Designing an antibody Fv against a PemK/MazF family toxin

The target is a type II toxin-antitoxin system PemK/MazF family toxin from Bacteroidota.

Target sequence: MALYQQGDIVAVLFPFTDISQSKKRPAIVISNDLVNQTGDYLLIQITSQVKTDHLSIAIDQSDFIGSPLPLRSFVRIHKIFLLNESLISNRVTSLKPVFLTSLTTQLQKLIS

Starting Fv, numbered sequentially along each chain: VH: EVKLHQSGAELVNPGASVKISCKAPGYKFTSYRLEWVKQRPGHGLEWIGEIVLPLGIFNYNEKFKDKATFTADTSSNTAYMQLSSLTSDDSAVYYCAKRGFLYWGQGTTVTVSS VL: DIELTQSPSSMYASLGERVTITCKASQDNIYSANWFQQKPGKSPKTLIYHTDKLYDGVPSRFSGSGSGQDYSLIISSLEFEDMGIYYCLQMSPDSNTFGGGTKLELK

The predicted pose of the binder on its target:
Amino acid sequence: MALYQQGDIVAVLFPFTDISQSKKRPAIVISNDLVNQTGDYLLIQITSQVKTDHLSIAIDQSDFIGSPLPLRSFVRIHKIFLLNESLISNRVTSLKPVFLTSLTTQLQKLIS
Amino acid sequence: EVKLHQSGAELVNPGASVKISCKAPGYKFTSYRLEWVKQRPGHGLEWIGEIVLPLGIFNYNEKFKDKATFTADTSSNTAYMQLSSLTSDDSAVYYCAKRGFLYWGQGTTVTVSS
Amino acid sequence: DIELTQSPSSMYASLGERVTITCKASQDNIYSANWFQQKPGKSPKTLIYHTDKLYDGVPSRFSGSGSGQDYSLIISSLEFEDMGIYYCLQMSPDSNTFGGGTKLELK
């Protein structure tokens, strides 16, 4: 069984540029069960920082299933990465399917 | 299904150290996340910390920072927890767990003699 | 540090009864709870993960719910094999914390 599912927001372990330090950051599971059942996940970065490069999608408070993230958050639509479940600390919350559909449509535009 | 196997029971003297092992036979070693848990009679379950490989990150509950030391042998897919300066309060069953605590080892009983 | 207050610490219940066990977090920055059953001399066994997801092979009479600071495990109709000790666990980016446990005994 997959530990996480598409639309989950998870806390991931990323090393900082200082190797002696690690900090958990939120990311969205964008992969479906074809990938997720392997224990690997395609994720996309979330940040609280406002960027001017037009590669951010805001996450509104109404987009969450369950508790919103504590800070206003943005999806960095070009920052897709692969991690194994061992680098995922826990599920934090989830996003509504309508938001995920909008997000995946924008992702397709980046590679079509 | 992953089965976690822990080393056997230990009877140890106060002030000594003990090293407990945990491994998953048949586990493919490319990524590895393991939790350690203490259970004393009357005290329930306490999280000791976690080992995250391949990054080499060891996170400790502050309560256990001076008591427990984690190591891992990547060639054998074995994680270790060493407990130091043992006292009677360290007498407990110690578990390893993985996949967000979905899988648990059988437990290792440590008895610190008086 | 996040503390989980698990209630009740022990209880008696009759077969067929609906049983509810609760965990309350000291802070509202936890996002999910896991639930475990432990029999004497055995390792904990997972019942519920991510608040409301039933682990494989666990009977459907078990369910979980909750959000924010308040989480519950529900046994819809108690069976004899459900006797034991139940624990909740919060998993957060900074820590993992167990509740104090609930001993469930047959009336």

Every structure and outcome here is a computed prediction, and none has been measured in the laboratory.

What happens when light p.Asn29Phe and p.Pro93Leu enter a starting design whose contacts cannot be reliably modelled? The pair is computed to be favorable and gives us the parent, the best design so far, on which the next step builds. Light Leu93 rests against target Ala11, while light Phe29 finds no lasting partner. The hydrophobic contact may help, but neither mutation is tested alone.

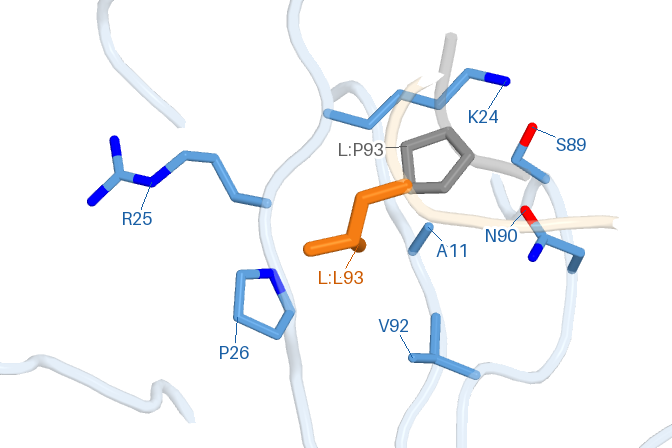
Light p.Pro93Leu near target Ala11, Lys24 and Pro26, with the old side chain gray, the new one orange and the target's residues blue. Throughout, dashed lines are the polar contacts of just the one model drawn; some don't hold up in repeat predictions, and the text doesn't count them.

Heavy Ser31 grazes target Asn84 and Ser86, and light Tyr31 grazes target Val92. What do heavy p.Ser31Asp and light p.Tyr31Ile do? Predicted binding is about the same, so the parent stays. Both contacts remain marginal, while heavy Leu55 gains target Pro15 and heavy Glu50 loses a salt bridge to target Lys24.

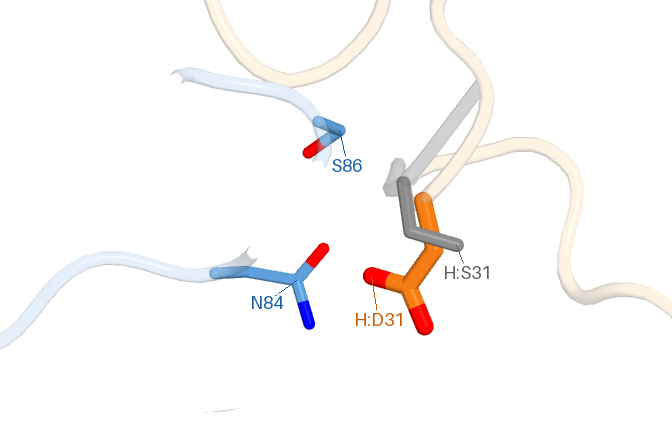
Heavy p.Ser31Asp beside target Asn84 and Ser86.

Heavy Arg33 hydrogen-bonds to target Ser89 and the Ser86 backbone, but lies near the like charge of target Lys24. How does heavy p.Arg33Leu fare with heavy p.Phe58Thr, at a position without steady contact? It scores level with the parent and is not kept. The binder shifts, and heavy Leu33 meets target Ser89 and pairs backbones with Ser86, while heavy Thr58 stays free. Relief of repulsion may offset the lost bonds.

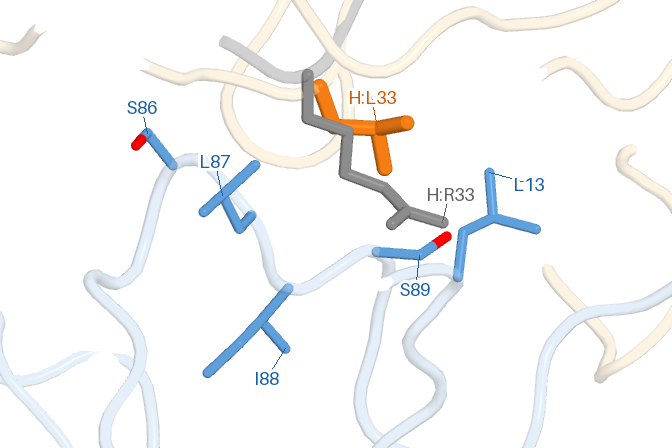
Heavy p.Arg33Leu near target Ser86 and Ser89, with the old binder laid onto the new pose.

What about heavy p.Gly100Gln, where the CDR-H3 glycine only brushes target Leu3? It is computed to be neutral, and the parent stands. The glutamine reaches target Tyr4 and Asn90, but light His50 leaves target Leu3, perhaps an even trade.

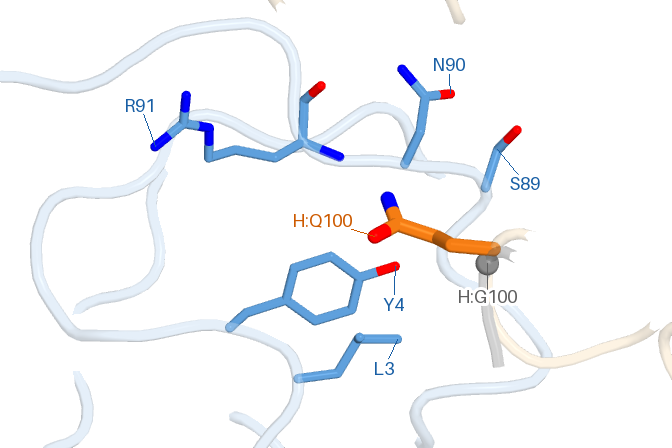
Heavy p.Gly100Gln among target Leu3, Tyr4 and Asn90.

Heavy Arg99 forms a salt bridge with target Glu85, bonds to the Met1 backbone and leans on Leu3. The backbone of light Ser92 bonds to target Asn90. What follows from heavy p.Arg99Ala with light p.Ser92Ile? Predicted binding is far weaker, and the pair is dropped. The Fv can no longer be placed reliably. Losing the arginine's interactions is a plausible cause, though the bulkier isoleucine may contribute.

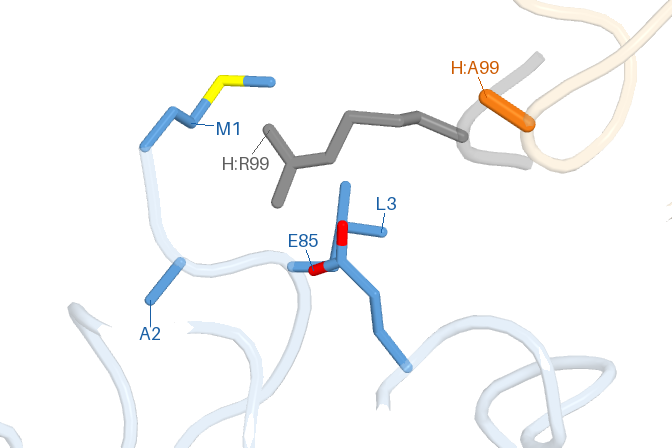
Heavy p.Arg99Ala with target Met1, Leu3 and Glu85.

Does heavy p.Ser31Lys matter, given the serine's faint contact with target Asn84 and Ser86? It is expected to make little difference and is left behind. The lysine lies against target Asn84, but with neither charge moving the outcome, this CDR-H1 site looks tolerant.

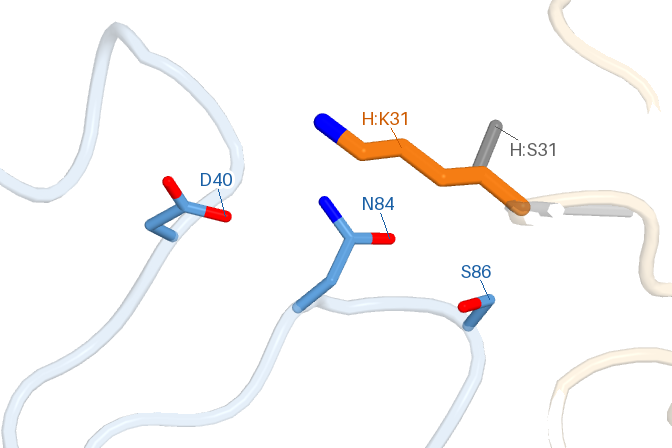
Heavy p.Ser31Lys near target Asp40, Asn84 and Ser86.

Heavy Phe58 has no stable partner, heavy Asn59 skims target Gln21 and Ser22, and light Ile30 covers target Ser67 through Pro70 and Val92. Where do heavy p.Phe58Leu, heavy p.Asn59Gln and light p.Ile30Pro take us? The design scores above the parent and replaces it. Light Pro30 sits on target Pro68, Leu69 and Pro70, heavy Gln59 skims target Leu13 and Ser22, and heavy Leu58 remains free. Proline may stiffen CDR-L1, but the credit cannot be divided among the three.

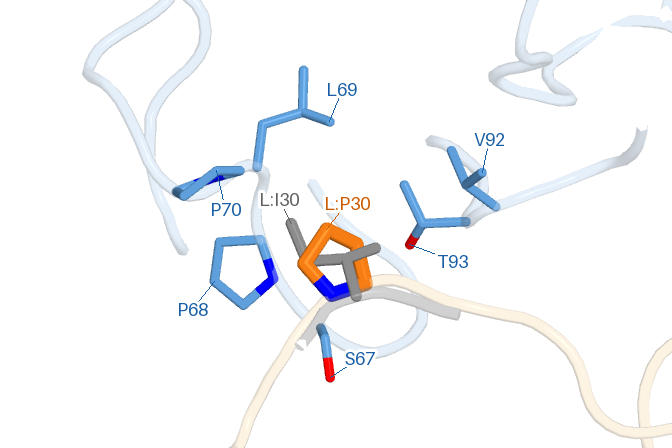
Light p.Ile30Pro beside the target loop from Ser67 to Pro70.

Light Asn96, in CDR-L3, makes no consistent contact. What comes of light p.Asn96Tyr? The result is expected to be a stronger binder and becomes the parent. The tyrosine hydrogen-bonds to target Lys24 and Asn90 and presses against the latter. Its longer, polar-tipped side chain probably spans a gap that asparagine cannot.

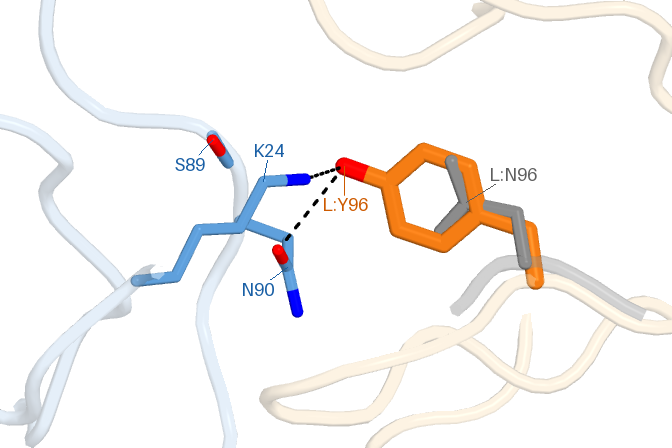
Light p.Asn96Tyr with target Lys24, Ser89 and Asn90.

Heavy Arg99 holds target Met1 and Glu85, light Ser32 bonds to the backbone of target Arg91, and light His50 contacts target Leu3, Tyr4 and Arg91. What if heavy p.Arg99Ser, light p.Ser32Thr and light p.His50Tyr come together? The design scores far below the parent and is discarded. No dependable binding geometry emerges. This echoes the earlier removal of heavy Arg99, although other mutations accompany it both times.

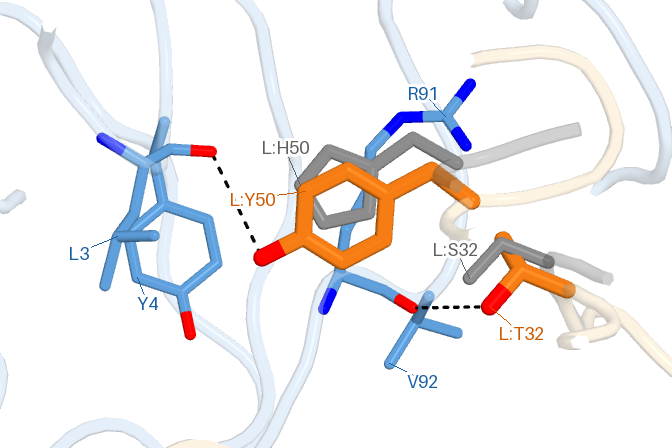
Light p.His50Tyr and p.Ser32Thr near target Leu3, Tyr4, Arg91 and Val92.

And light p.Ser32Leu alone, replacing that serine bonded to the backbone of target Arg91? It is computed to be strongly unfavorable, so the serine stays. Leucine touches target Arg91 without the hydrogen bond, and light Leu93 loses target Lys24, Arg25 and Pro26. A bulky nonpolar group probably suits this polar site poorly and disturbs the neighboring loop.

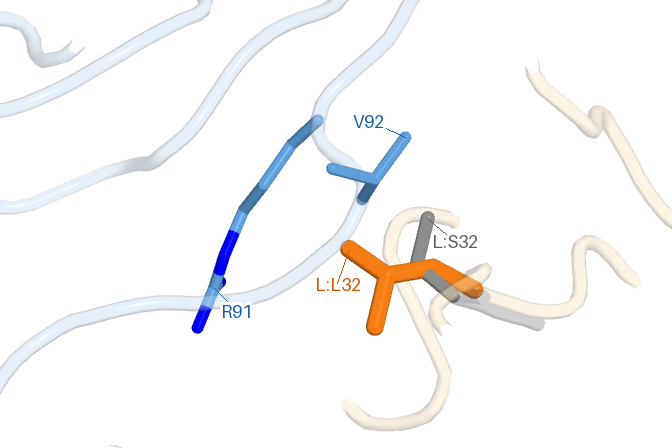
Light p.Ser32Leu beside target Arg91 and Val92.

Light Tyr31 now shares a backbone-to-backbone hydrogen bond with target Val92. How does light p.Tyr31Ile do by itself? Predicted binding is stronger, and the mutation is carried forward. The bond persists, while light Phe29 gains target Pro70, light Pro30 gains target Thr93 and heavy Leu55 gains target Leu87. The branched side chain may settle CDR-L1. Its earlier neutral showing could reflect the different parent or the accompanying mutation.

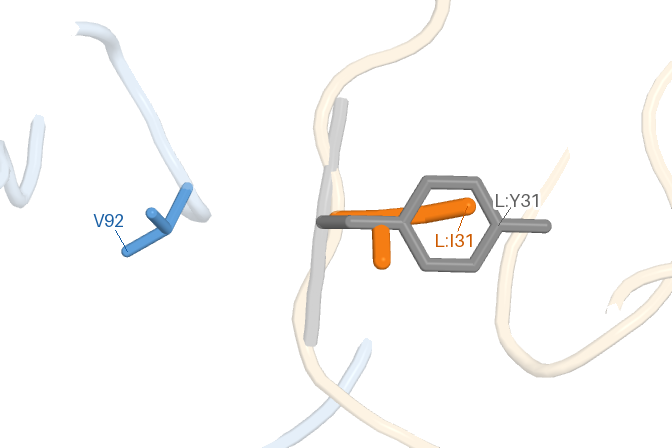
Light p.Tyr31Ile next to target Val92.

Light Asp28 just reaches target Ser67, while light His50 lies against target Leu3, Tyr4 and Arg91. What is the effect of light p.Asp28Arg with p.His50Gly? The pair is expected to hurt and is set aside. Light Arg28 remains peripheral, and light Gly50 offers only a backbone bond to target Arg91. Loss of the ring's packing is the likelier cause, though it is not isolated.

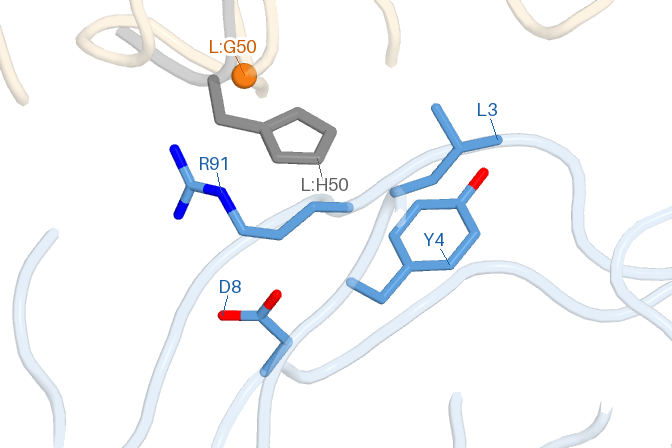
Light p.His50Gly among target Leu3, Tyr4 and Arg91.

Heavy Arg33 now bonds to target Ser89 and the backbones of Ser86 and Ile88, and light Ser32 to both backbone and side chain of target Arg91. How do heavy p.Arg33Leu and light p.Ser32Thr compare? They score below the parent, which remains. Heavy Leu33 meets target Leu13 and Ser89 without hydrogen bonds. Light Thr32 touches target Arg91 and Val92 but keeps only the bond to the backbone. Either polar loss could be responsible.

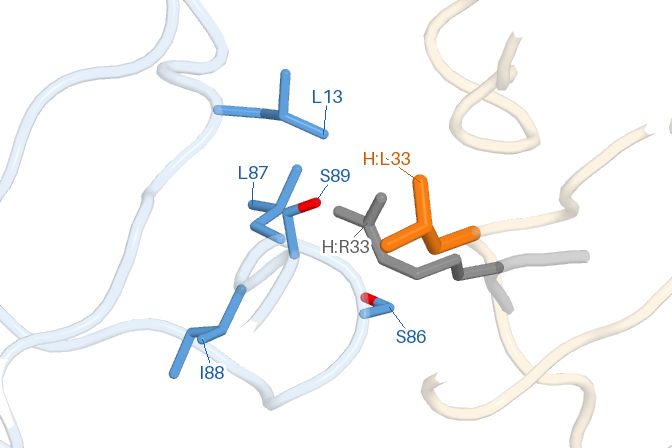
Heavy p.Arg33Leu with target Leu13, Ser86, Ile88 and Ser89.

Light Phe29 rests on target Pro70, and light Tyr49, in the framework, on target Leu3. What do light p.Phe29Leu and p.Tyr49Phe bring? This is expected to be a weaker binder and is not retained. Light Leu29 only brushes target Ser67 and Pro70, whereas light Phe49 contacts target Met1 and Leu3. Aromatic rings pack well against proline, which may explain the loss, but the missing hydroxyl could also matter.

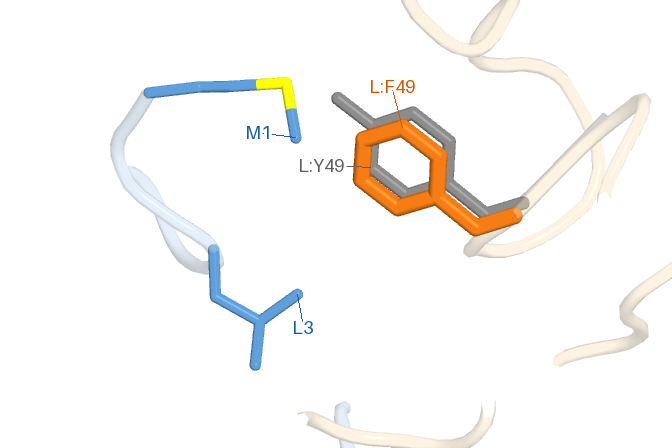
Light p.Tyr49Phe beside target Met1 and Leu3.

Heavy Gly100 now has no regular partner, and light Ser32 still hydrogen-bonds to target Arg91. What happens with heavy p.Gly100Gln and light p.Ser32Asp? Together they are expected to help, and both join the parent. Heavy Gln100 fits against target Leu3 and Asn90, light Asp32 forms a salt bridge with target Arg91, and light His50 gains hydrogen bonds to target Leu3 and Arg91. The charge pair is a likely contributor, since the glutamine alone is neutral, albeit in an earlier parent.

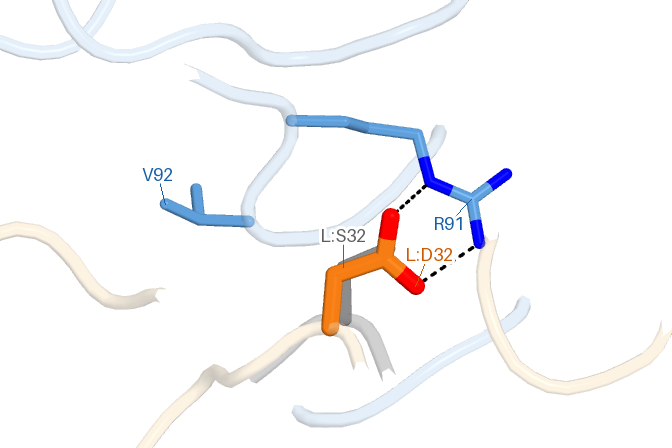
Light p.Ser32Asp beside target Arg91 and Val92.

What does heavy p.Arg33Leu do alone, with the arginine bonded to the backbones of target Ser86 and Ile88? It is computed to be unfavorable, so the arginine stays. Leucine retains only contact with target Ser89, although heavy Glu50 gains a salt bridge to target Lys24. The arginine's bonds seem to matter in this arrangement, whereas the earlier, neutral replacement comes with a shifted binder and a substitute backbone bond.

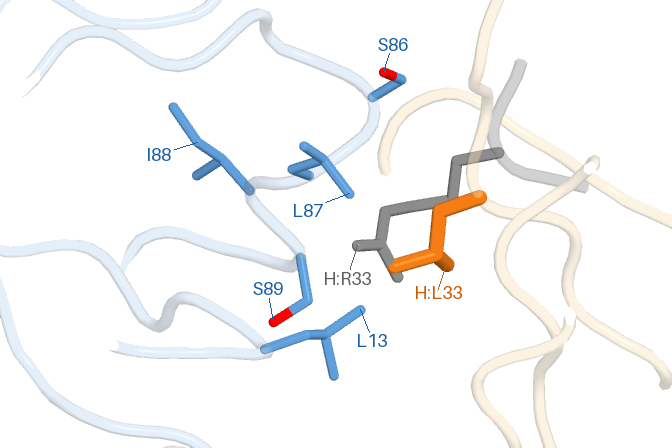
Heavy p.Arg33Leu near target Leu13 and Ser86 through Ser89.

Heavy Ser31 still grazes target Asn84 and Ser86. How does heavy p.Ser31Lys fare in this parent? Predicted binding is essentially unchanged, and the serine is kept. Lysine again lies on target Asn84, a contact that apparently adds little.

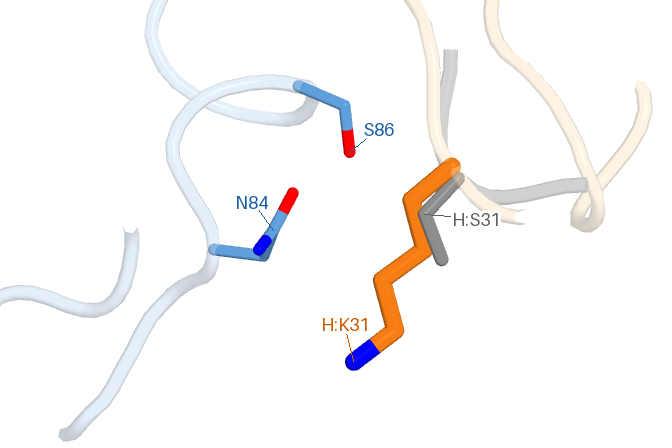
Heavy p.Ser31Lys beside target Asn84 and Ser86.

What of heavy p.Leu58Thr, at a CDR-H2 position that stands clear of the target? It scores about even with the parent and is not adopted. Threonine only skims target Ser22, probably too peripheral a contact to count.

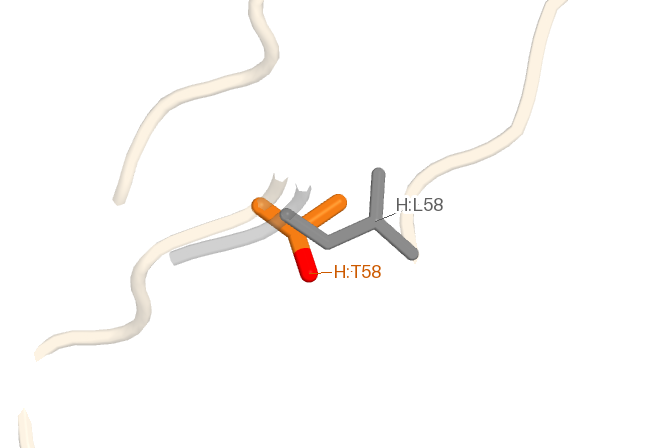
Close-up of heavy p.Leu58Thr, with no target residue near enough to be drawn.

The best design overall carries heavy p.Phe58Leu, p.Asn59Gln and p.Gly100Gln with light p.Asn29Phe, p.Ile30Pro, p.Tyr31Ile, p.Ser32Asp, p.Pro93Leu and p.Asn96Tyr. It scores far above the start, and its interface is modelled with confidence.

Final Fv: VH: EVKLHQSGAELVNPGASVKISCKAPGYKFTSYRLEWVKQRPGHGLEWIGEIVLPLGILQYNEKFKDKATFTADTSSNTAYMQLSSLTSDDSAVYYCAKRQFLYWGQGTTVTVSS VL: DIELTQSPSSMYASLGERVTITCKASQDFPIDANWFQQKPGKSPKTLIYHTDKLYDGVPSRFSGSGSGQDYSLIISSLEFEDMGIYYCLQMSLDSYTFGGGTKLELK

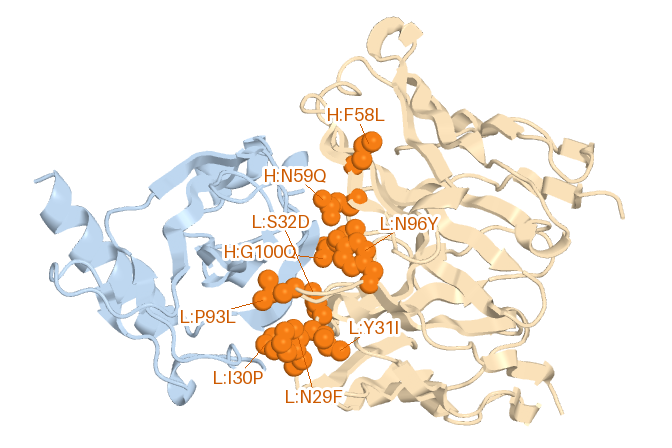
The whole final complex, with the target pale blue, the binder pale orange and side chains that differ from the start as orange spheres.

So what does this target want? The predictions favor polar partners along its stretch from Glu85 to Val92. Heavy Arg99 and light Asp32 supply opposite charges for target Glu85 and Arg91, heavy Arg33 bonds to the backbone of target Ser86 and Ile88, and light Tyr96 reaches target Ser89 and Asn90. The backbones of light Ile31 and Ser92 bond to target Val92 and Asn90, respectively.

Around that stretch, they favor close packing: aromatic light Phe29 and rigid light Pro30 at the target's Pro70 loop, hydrophobic light Leu93 by target Ala11 and Pro26, the ring of light His50 against target Tyr4 and Arg91, and heavy Gln100 against target Leu3 and Asn90. Heavy positions 31 and 58 appear indifferent to the residues tried.

The predictions disfavor leucine at light 32 and, in the later parents, at heavy 33. Less certainly, because those mutations come in combinations, they argue against removing heavy Arg99 or giving up the rings at light 29 and 50.